# Tuning a helical minibinder against a ribosomal subunit interface protein

The target is a ribosomal subunit interface protein from the Parcubacteria group, possibly a single domain of it: MRITIRQRNFTITPAFRAYMEQKIVRPAERLLASSRDEDLPLFDIEVERTTRHHRKGQVYRVEVNMTIGKKLIRAEATDEDPRSACDLLEEELKREIRSFKTKSRTLVKRGGRKAKSMTRDGGL

The starting design is a 64-residue minibinder: SPYIDYINRQIAYKLQDKMYDILLENRGKAEKVRKVYEFFLELAKENGLERFYDQFKIIYQAFQ

Here is the predicted structure of the unmutated complex.
């Protein structure tokens, strides 16, 4: 699996890198593990300390761009605590992956149900 | 207080950085890795950092 991590105005320690991997990469891998796809996901993660909201101190933005085949799934989150921002990002990314998987499964299931409906009693 | 929350967060991060270094030094020694993790949880408790327990656990999971 390929992971690129970039940082802007923020120093990523080894502990924080491990935190990000456990919160962002591992859950995505688990959700995709039932796939026998030839395409492996690529993760491009950016962590940024922003200065836009000076009244509240520092705000951290974490963003992931996950590529699998020709599909791009993007999520981002912000928080005053960079580890909490990763927690929020995990939930958003999982939601996006589930939505992606559901659309694929619905297409296959809809085709199968239609075929069965046509061969069974003709009714629905 | 926002100031105390910020200080506690910085302390928790320093403890997590230290725990990670020690866990890495003992990678593959499951009993020692677990004891180090439990030591840092107790240290966090003693310093009123219980709200950060999940963060310590996430880092510990990197060594499972």
């Amino acid at each position: 699996m390929r992971i690129t991590i970039r940082q802007r105005n923020f120093t990523i320690t080894p502990a924080f890198r491990a935190y990000m991997e456990q919160k962002i990469v591992r859950p995505a891998e688990r959700l995709l593990a039932s796939s026998r796809d030839e395409d492996l996901p690529l993760f491009d993660i950016e962590v940024e300390r922003t200065t836009r909201h000076h009244r509240k101190g520092q705000v951290y933005r974490v963003e992931v761009n996950m590529t699998i085949g020709k599909k791009l799934i993007r999520a981002e989150a912000t928080d005053e605590d960079p580890r909490s921002a990763c927690d929020l990002l995990e939930e958003e990314l999982k939601r996006e992956i589930r939505s992606f998987k559901t659309k694929s499964r619905t297409l296959v299931k809809r085709g199968g149900r239609k075929a069965k409906s046509m061969t069974r009693d003709g009714g629905l | 207080s926002p100031y105390i929350d910020y200080i506690n967060r910085q302390i928790a991060y320093k403890l997590q950085d230290k725990m990670y270094d020690i866990l890495l030094e003992n990678r593959g020694k499951a009993e020692k890795v677990r004891k180090v993790y439990e030591f840092f949880l107790e240290l966090a408790k003693e310093n009123g950092l219980e709200r950060f327990y999940d963060q310590f656990k996430i880092i510990y999971q990197a060594f499972q």

The site on the target includes the helical residues P14, A15, F16, A18, Y19, Q22 and K23, with T13 in the loop before them. A second patch adds loop residues E80 and D81 and helical residues P82, R83 and S84. Together they offer both nonpolar surface and charged groups.

Nothing here is measured in a lab: the structures are predictions, and every effect is judged by computation. Each mutant is made from, and compared with, the best design so far, called the reference. The first reference is the starting design, which has no reliable predicted position on the target. Mutations are always in the binder, and target residues are identified as such.

## 1. D17E

What happens when D17E lengthens an acidic side chain in helix 1 by one carbon? Computed binding goes down. Neither the starting design nor the mutant settles into a dependable pose, so there are no contacts to explain the drop. The reference is unchanged.

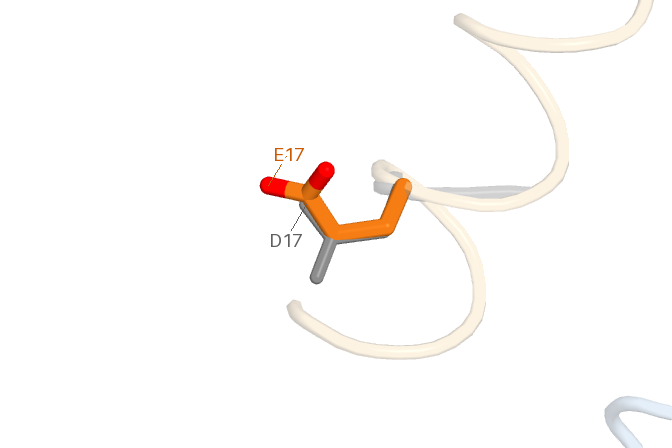
D17E, with the starting binder overlaid on the mutant's pose, shows the old side chain in gray and the new one in orange, while no target residue (blue in these close-ups) is near enough to appear. The close-ups each come from a single predicted structure, whose polar contacts are dashed; the text goes by what most predictions agree on, which may be fewer bonds.

## 2. R34E/Q61E

How does the binder fare with R34E/Q61E, which adds glutamates to helices 2 and 3? It is predicted to bind more tightly, and this mutant becomes the reference.

A defined complex now emerges, although E34 has no lasting contact with the target and E61 only grazes the target's Q22. The pair makes the binder more negative, which may suit a target rich in arginine and lysine. The contacts themselves do not explain the gain, and neither mutation can be credited alone.

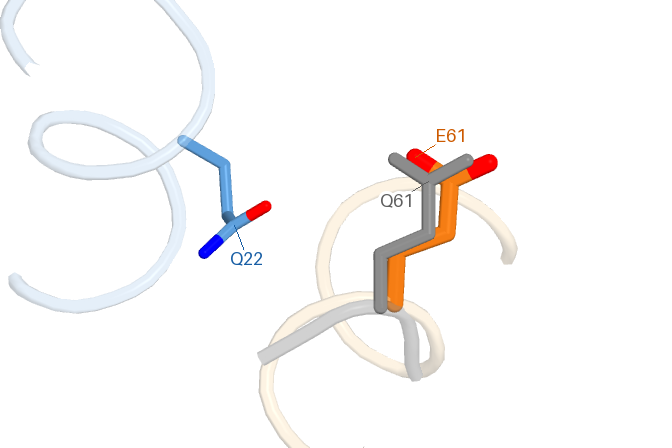
Q61E is shown with the target's Q22.

## 3. D17N

Can an amide stand in for the acid in helix 1, as in D17N? Computed binding goes down sharply, and the mutant is set aside.

In the reference, D17 rests against the target's T13 and hydrogen-bonds to it. With N17, the binder can no longer be placed reliably. Asparagine is nearly the same size and can also form hydrogen bonds, so the likely loss is the negative charge, which lies near the target's R83.

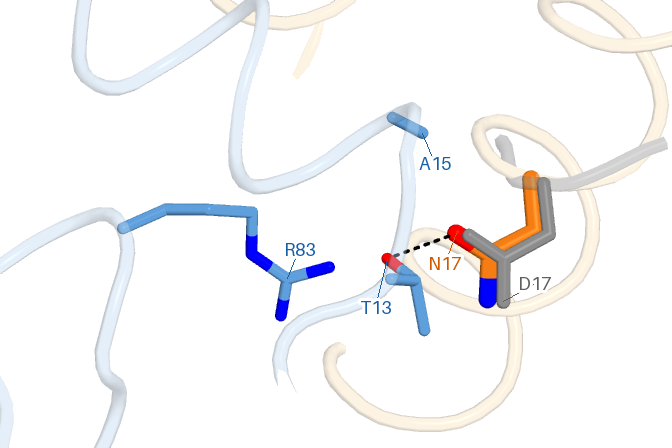
D17N is shown with the target's T13, A15 and R83.

## 4. D17L

What about a hydrophobic residue at the same position, D17L? The mutant is predicted to bind much more weakly, so D17 stays.

The pose again becomes uncertain. Leucine branches much as aspartate does, but it has no charge and its side chain cannot hydrogen-bond to the target's T13. Together with D17N, this suggests that filling the space is not enough here.

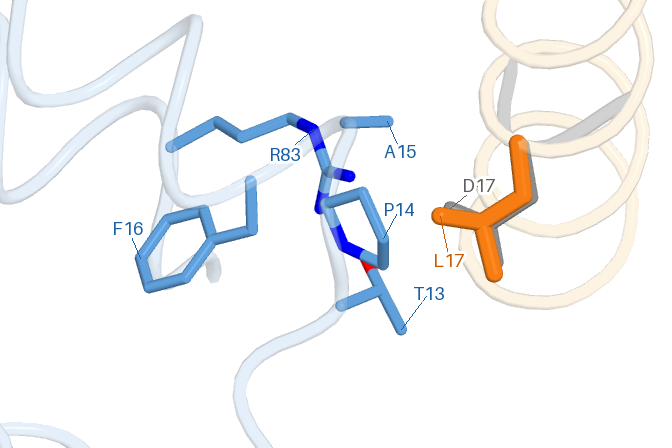
D17L, overlaid on the reference pose, is shown with target residues T13 to F16 and R83.

## 5. Y13W/E61R

What comes of Y13W/E61R, a larger ring in helix 1 and a charge reversal in helix 3? Computed binding stays about level, and the reference is kept.

Y13 hydrogen-bonds to the target's D81 and lies against its P82 and R83. W13 keeps the hydrogen bond and the packing, and also presses against the target's Y60 and D81. Like the tyrosine hydroxyl, the indole NH can donate a hydrogen bond, which probably explains the fit. R61 only brushes the target's Q22, as E61 does. Both changes appear tolerated, though opposing effects could be cancelling.

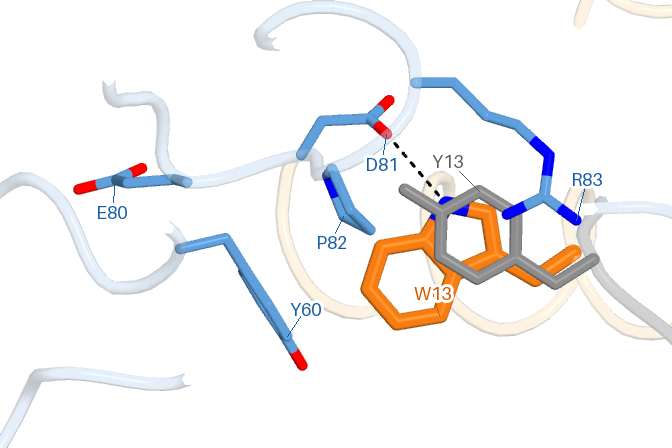
Y13W is shown with the target's Y60 and E80 to R83.

## 6. D17E/K35A

How does D17E perform in the current reference, joined by K35A in helix 2? Computed binding goes up, and both mutations are carried forward.

D17 engages only the target's T13. E17 keeps that hydrogen bond and packing, and extends to the target's A15, lying against it and hydrogen-bonding to its backbone. It also forms a salt bridge with the target's R83. Backbone NH groups at the start of a helix are natural partners for a carboxylate, and the extra carbon seems to bring one within reach.

Neither K35 nor A35 makes a persistent target contact, but removing a positive charge could still contribute, so the gain belongs to the pair. Since D17E alone lowers computed binding in the starting design, its value may depend on the rest of the sequence.

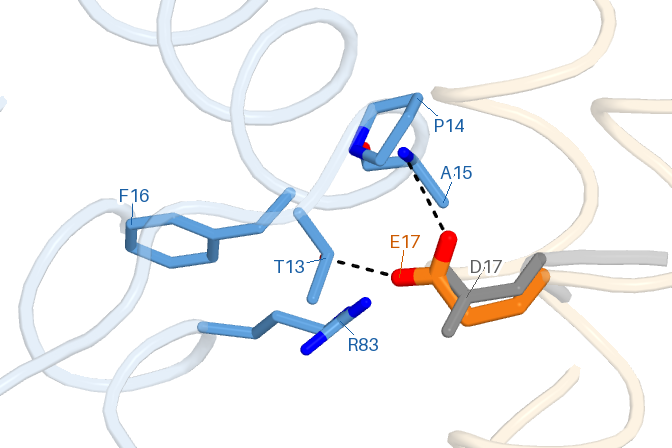
D17E is shown with target residues T13 to F16 and R83.

## 7. Y13P/I58V

What follows from Y13P/I58V, with proline in helix 1 and a shorter side chain in helix 3? Computed binding goes down steeply, and neither mutation is kept.

The mutant has no well-defined place on the target. Proline removes the ring and hydroxyl that meet the target's D81, P82 and R83, and it tends to disrupt helices. Valine trims a carbon from I58, which nestles against the target's Y19, Q22 and K23. Proline is the more drastic change, but the two effects cannot be separated.

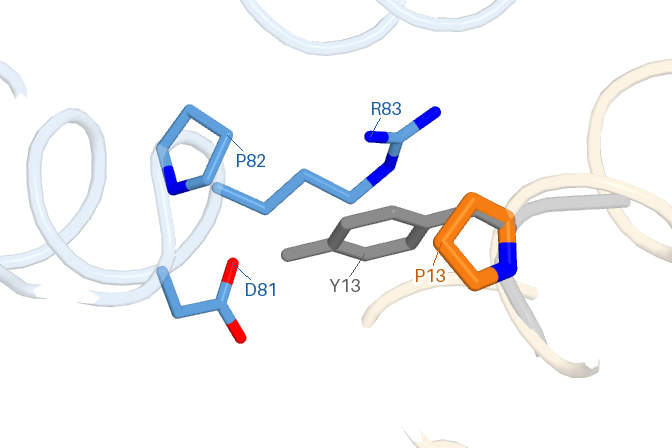
Y13P, overlaid on the reference pose, is shown with the target's D81, P82 and R83.

## 8. E17Q/I58L

Do two size-preserving swaps, E17Q/I58L, make a difference? The mutant is predicted to bind far more weakly, and the reference stands.

No trustworthy pose remains. Glutamine has the reach of glutamate but cannot form the salt bridge with the target's R83, echoing the loss of charge in D17N. Leucine branches at a different carbon from isoleucine and may fit less well against the target's Y19, Q22 and K23. Either change could be responsible.

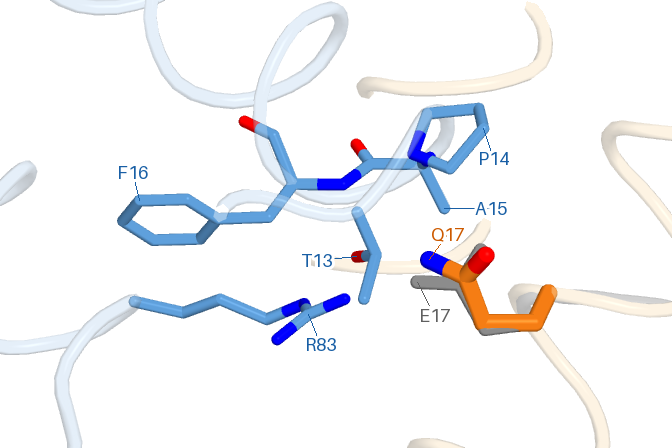
E17Q, overlaid on the reference pose, is shown with target residues T13 to F16 and R83.

## 9. E17D/Q55F

What if E17D/Q55F restores the shorter acid and puts an aromatic ring in helix 3? Computed binding goes down by a wide margin, so E17 and Q55 remain.

Q55 spans both patches of the site, lying against the target's Y19 and R83 while hydrogen-bonding to its D81. Phenylalanine is bulkier and cannot make that bond, and the mutant's placement is uncertain. Because D17 supports a defined complex in an earlier reference, suspicion falls on Q55F, although shortening the acid may add to the loss.

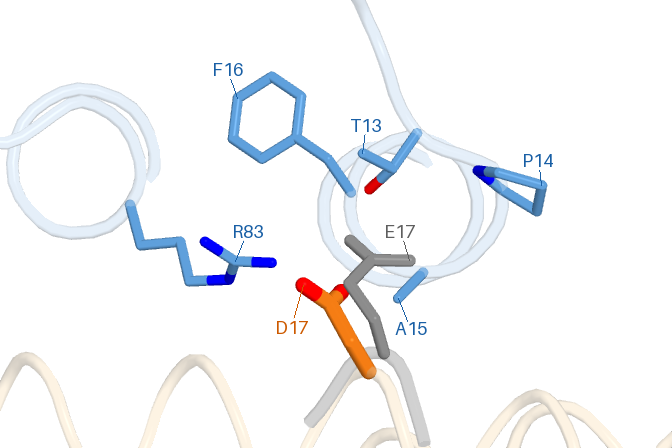
E17D is shown with target residues T13 to F16 and R83.

## 10. Y13F

What is the effect of Y13F, which removes a single hydroxyl from helix 1? Computed binding goes down a long way, and tyrosine is retained.

Phenylalanine still has a ring that could lie against the target's P82 and R83, yet the binder loses its defined pose. This single mutation points to the hydrogen bond with the target's D81. Tyrosine and tryptophan can both donate it, while phenylalanine and proline cannot, a pattern that fits every mutant at this position.

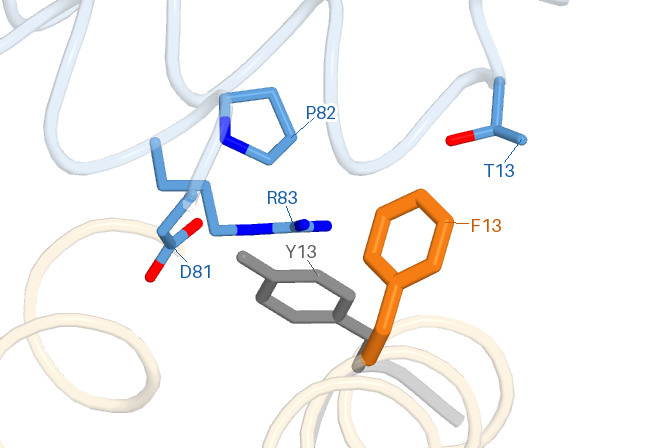
Y13F is shown with the target's T13, D81, P82 and R83.

## 11. Q16F/A62G

How does the design respond to Q16F/A62G, which adds a ring to helix 1 and takes a methyl from helix 3? It is predicted to bind much more weakly, and both mutations are dropped.

In the reference, Q16 hydrogen-bonds to the target's R83, and A62 sits against the target's Q22. Phenylalanine cannot supply that bond, while glycine gives up the small packing surface and tends to loosen a helix. Either could account for the mutant's unresolved pose.

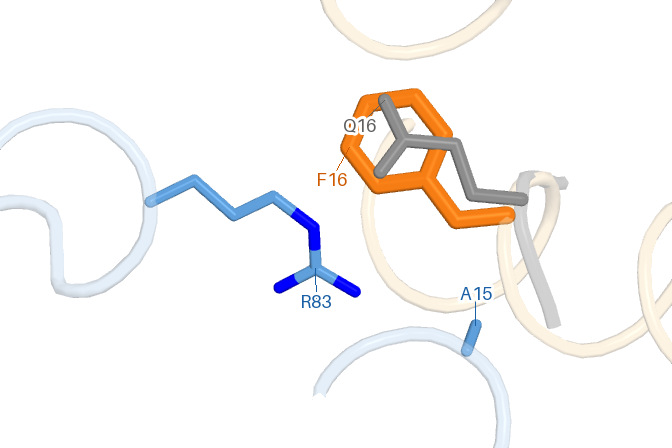
Q16F, overlaid on the reference pose, is shown with the target's A15 and R83.

## 12. R9M/E17R

Where does R9M/E17R lead, removing one arginine from helix 1 and adding another two turns along? Computed binding goes down heavily, leaving the reference in place.

The model cannot dock this mutant with any certainty. R17 puts a positive charge where E17 pairs with the target's R83, so repulsion is a likely cause. M9 also removes the positive charge of R9, which leans on the target's acidic D81, and may share in the loss.

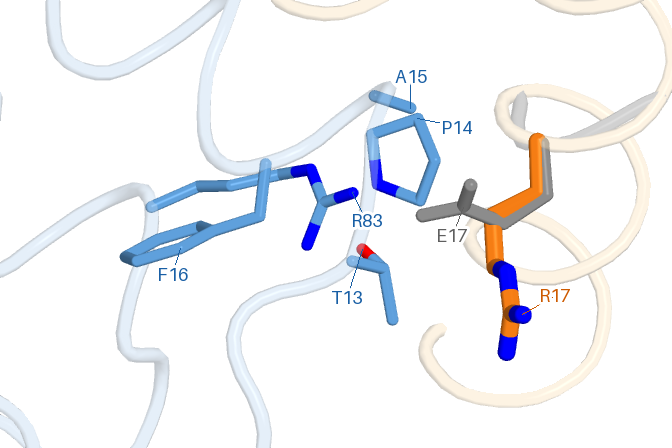
E17R, overlaid on the reference pose, is shown with target residues T13 to F16 and R83.

## 13. R9K/I59M

What about R9K/I59M, which keeps a basic residue in helix 1 and a hydrophobic one in helix 3? The mutant is predicted to bind far more weakly and is not carried forward.

Here the complex is still defined. K9 lies against the target's D81 as R9 does, and M59 keeps the contact that I59 makes with the target's Y19 while also reaching its A15. Elsewhere, however, Y13 loses its packing with the target's P82, and E17 loses both its packing and its backbone hydrogen bond with the target's A15.

The longer methionine may be nudging helix 1 out of position, though R9K cannot be ruled out. A contact gained at a mutated residue can come with losses across the interface.

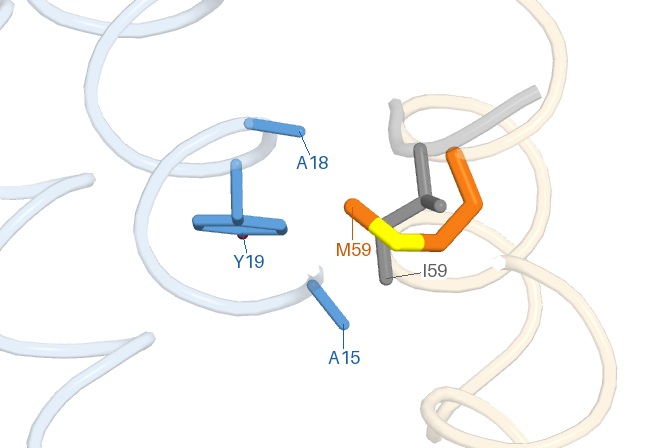
I59M is shown with the target's A15, A18 and Y19.

## 14. Y20Q

Can a flexible amide replace an aromatic ring in helix 1, as in Y20Q? Computed binding goes down sharply, so Y20 stays.

Y20 covers the target's P14, A15 and A18, small nonpolar residues that suit a broad, flat ring. Glutamine offers less surface and is more polar, and with it the binder has no settled pose. As this is the only mutation, Y20 appears to be an important packing anchor.

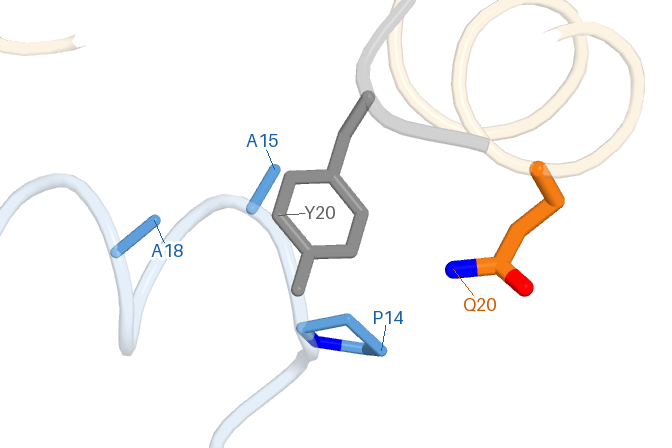
Y20Q, overlaid on the reference pose, is shown with the target's P14, A15 and A18.

## 15. R9W/Q16F

What do two more aromatic rings in helix 1, R9W/Q16F, bring? The mutant is predicted to bind much more weakly, and the reference holds.

Its position on the target is unreliable. It gives up the positive charge of R9 beside the target's D81 and the hydrogen bond from Q16 to the target's R83. This charged patch probably prefers polar partners at these positions. Both mutants containing Q16F lose computed binding, but neither tests it alone.

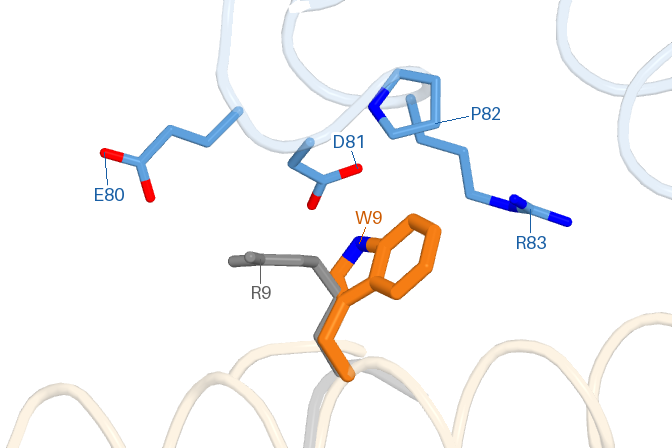
R9W, overlaid on the reference pose, is shown with target residues E80 to R83.

## 16. N8K

What does N8K do, placing a lysine early in helix 1? Computed binding goes up substantially, and the mutant becomes the reference.

Neither N8 nor K8 holds a contact with the target, so direct interactions do not explain the gain. Lysine favors helices more than asparagine does and might steady the segment carrying R9 and Y13. A longer-range attraction to the target's E80 and D81 is also possible.

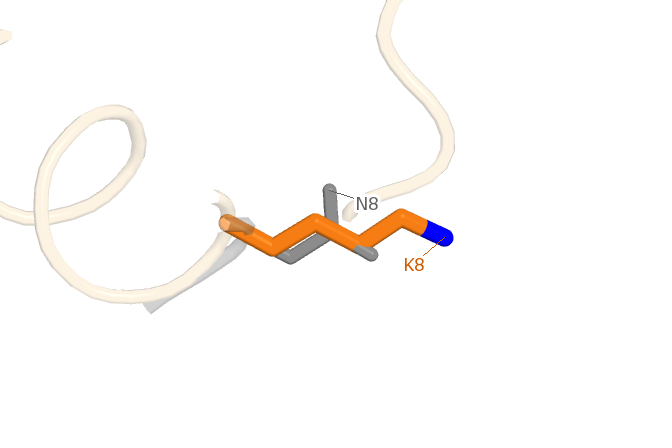
N8K is shown with no target residue near enough to appear.

## The best design

The best design combines N8K/D17E/R34E/K35A/Q61E. It is predicted to bind far more tightly than the starting design, with a well-defined modelled interface.

Its sequence is: SPYIDYIKRQIAYKLQEKMYDILLENRGKAEKVEAVYEFFLELAKENGLERFYDQFKIIYEAFQ

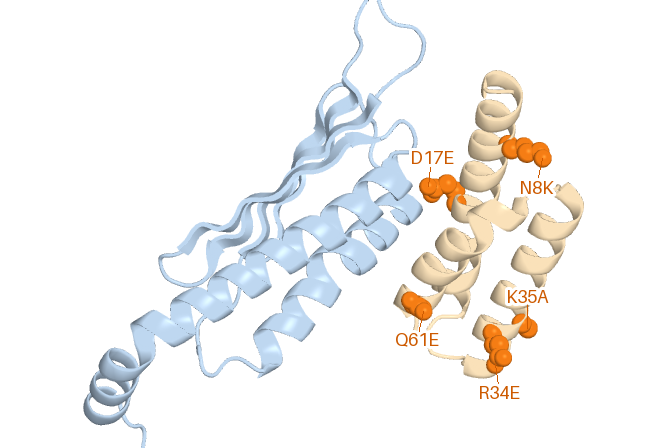
The final complex shows the target in pale blue and the binder in pale orange, with side chains that differ from the start as orange spheres.

## What this target wants from a binder

The predictions favor an interface carried by helices 1 and 3. In helix 1, the clearest preferences are for an aromatic hydrogen-bond donor at position 13 facing the target's D81, an acid at 17, and tyrosine at 20 over the target's P14, A15 and A18. At 17, glutamate makes the fullest set of contacts, linking the target's T13, A15 and R83.

Other preferences rest on paired mutations and are less certain. The predictions favor keeping R9, Q16 and Q55 against the target's D81 and R83, and I58, I59 and A62 along its Y19, Q22 and K23. Position 61 appears to accept either charge. Away from the interface, lysine at 8 is favored on its own, while E34 and A35 are supported only as members of pairs.

The changes to avoid, by these predictions, are removing the donor at 13, neutralizing or reversing the charge at 17, and replacing the ring at 20 with glutamine. Aromatic residues at 9, 16 or 55 also look risky, as does reshaping the small hydrophobic contacts of helix 3.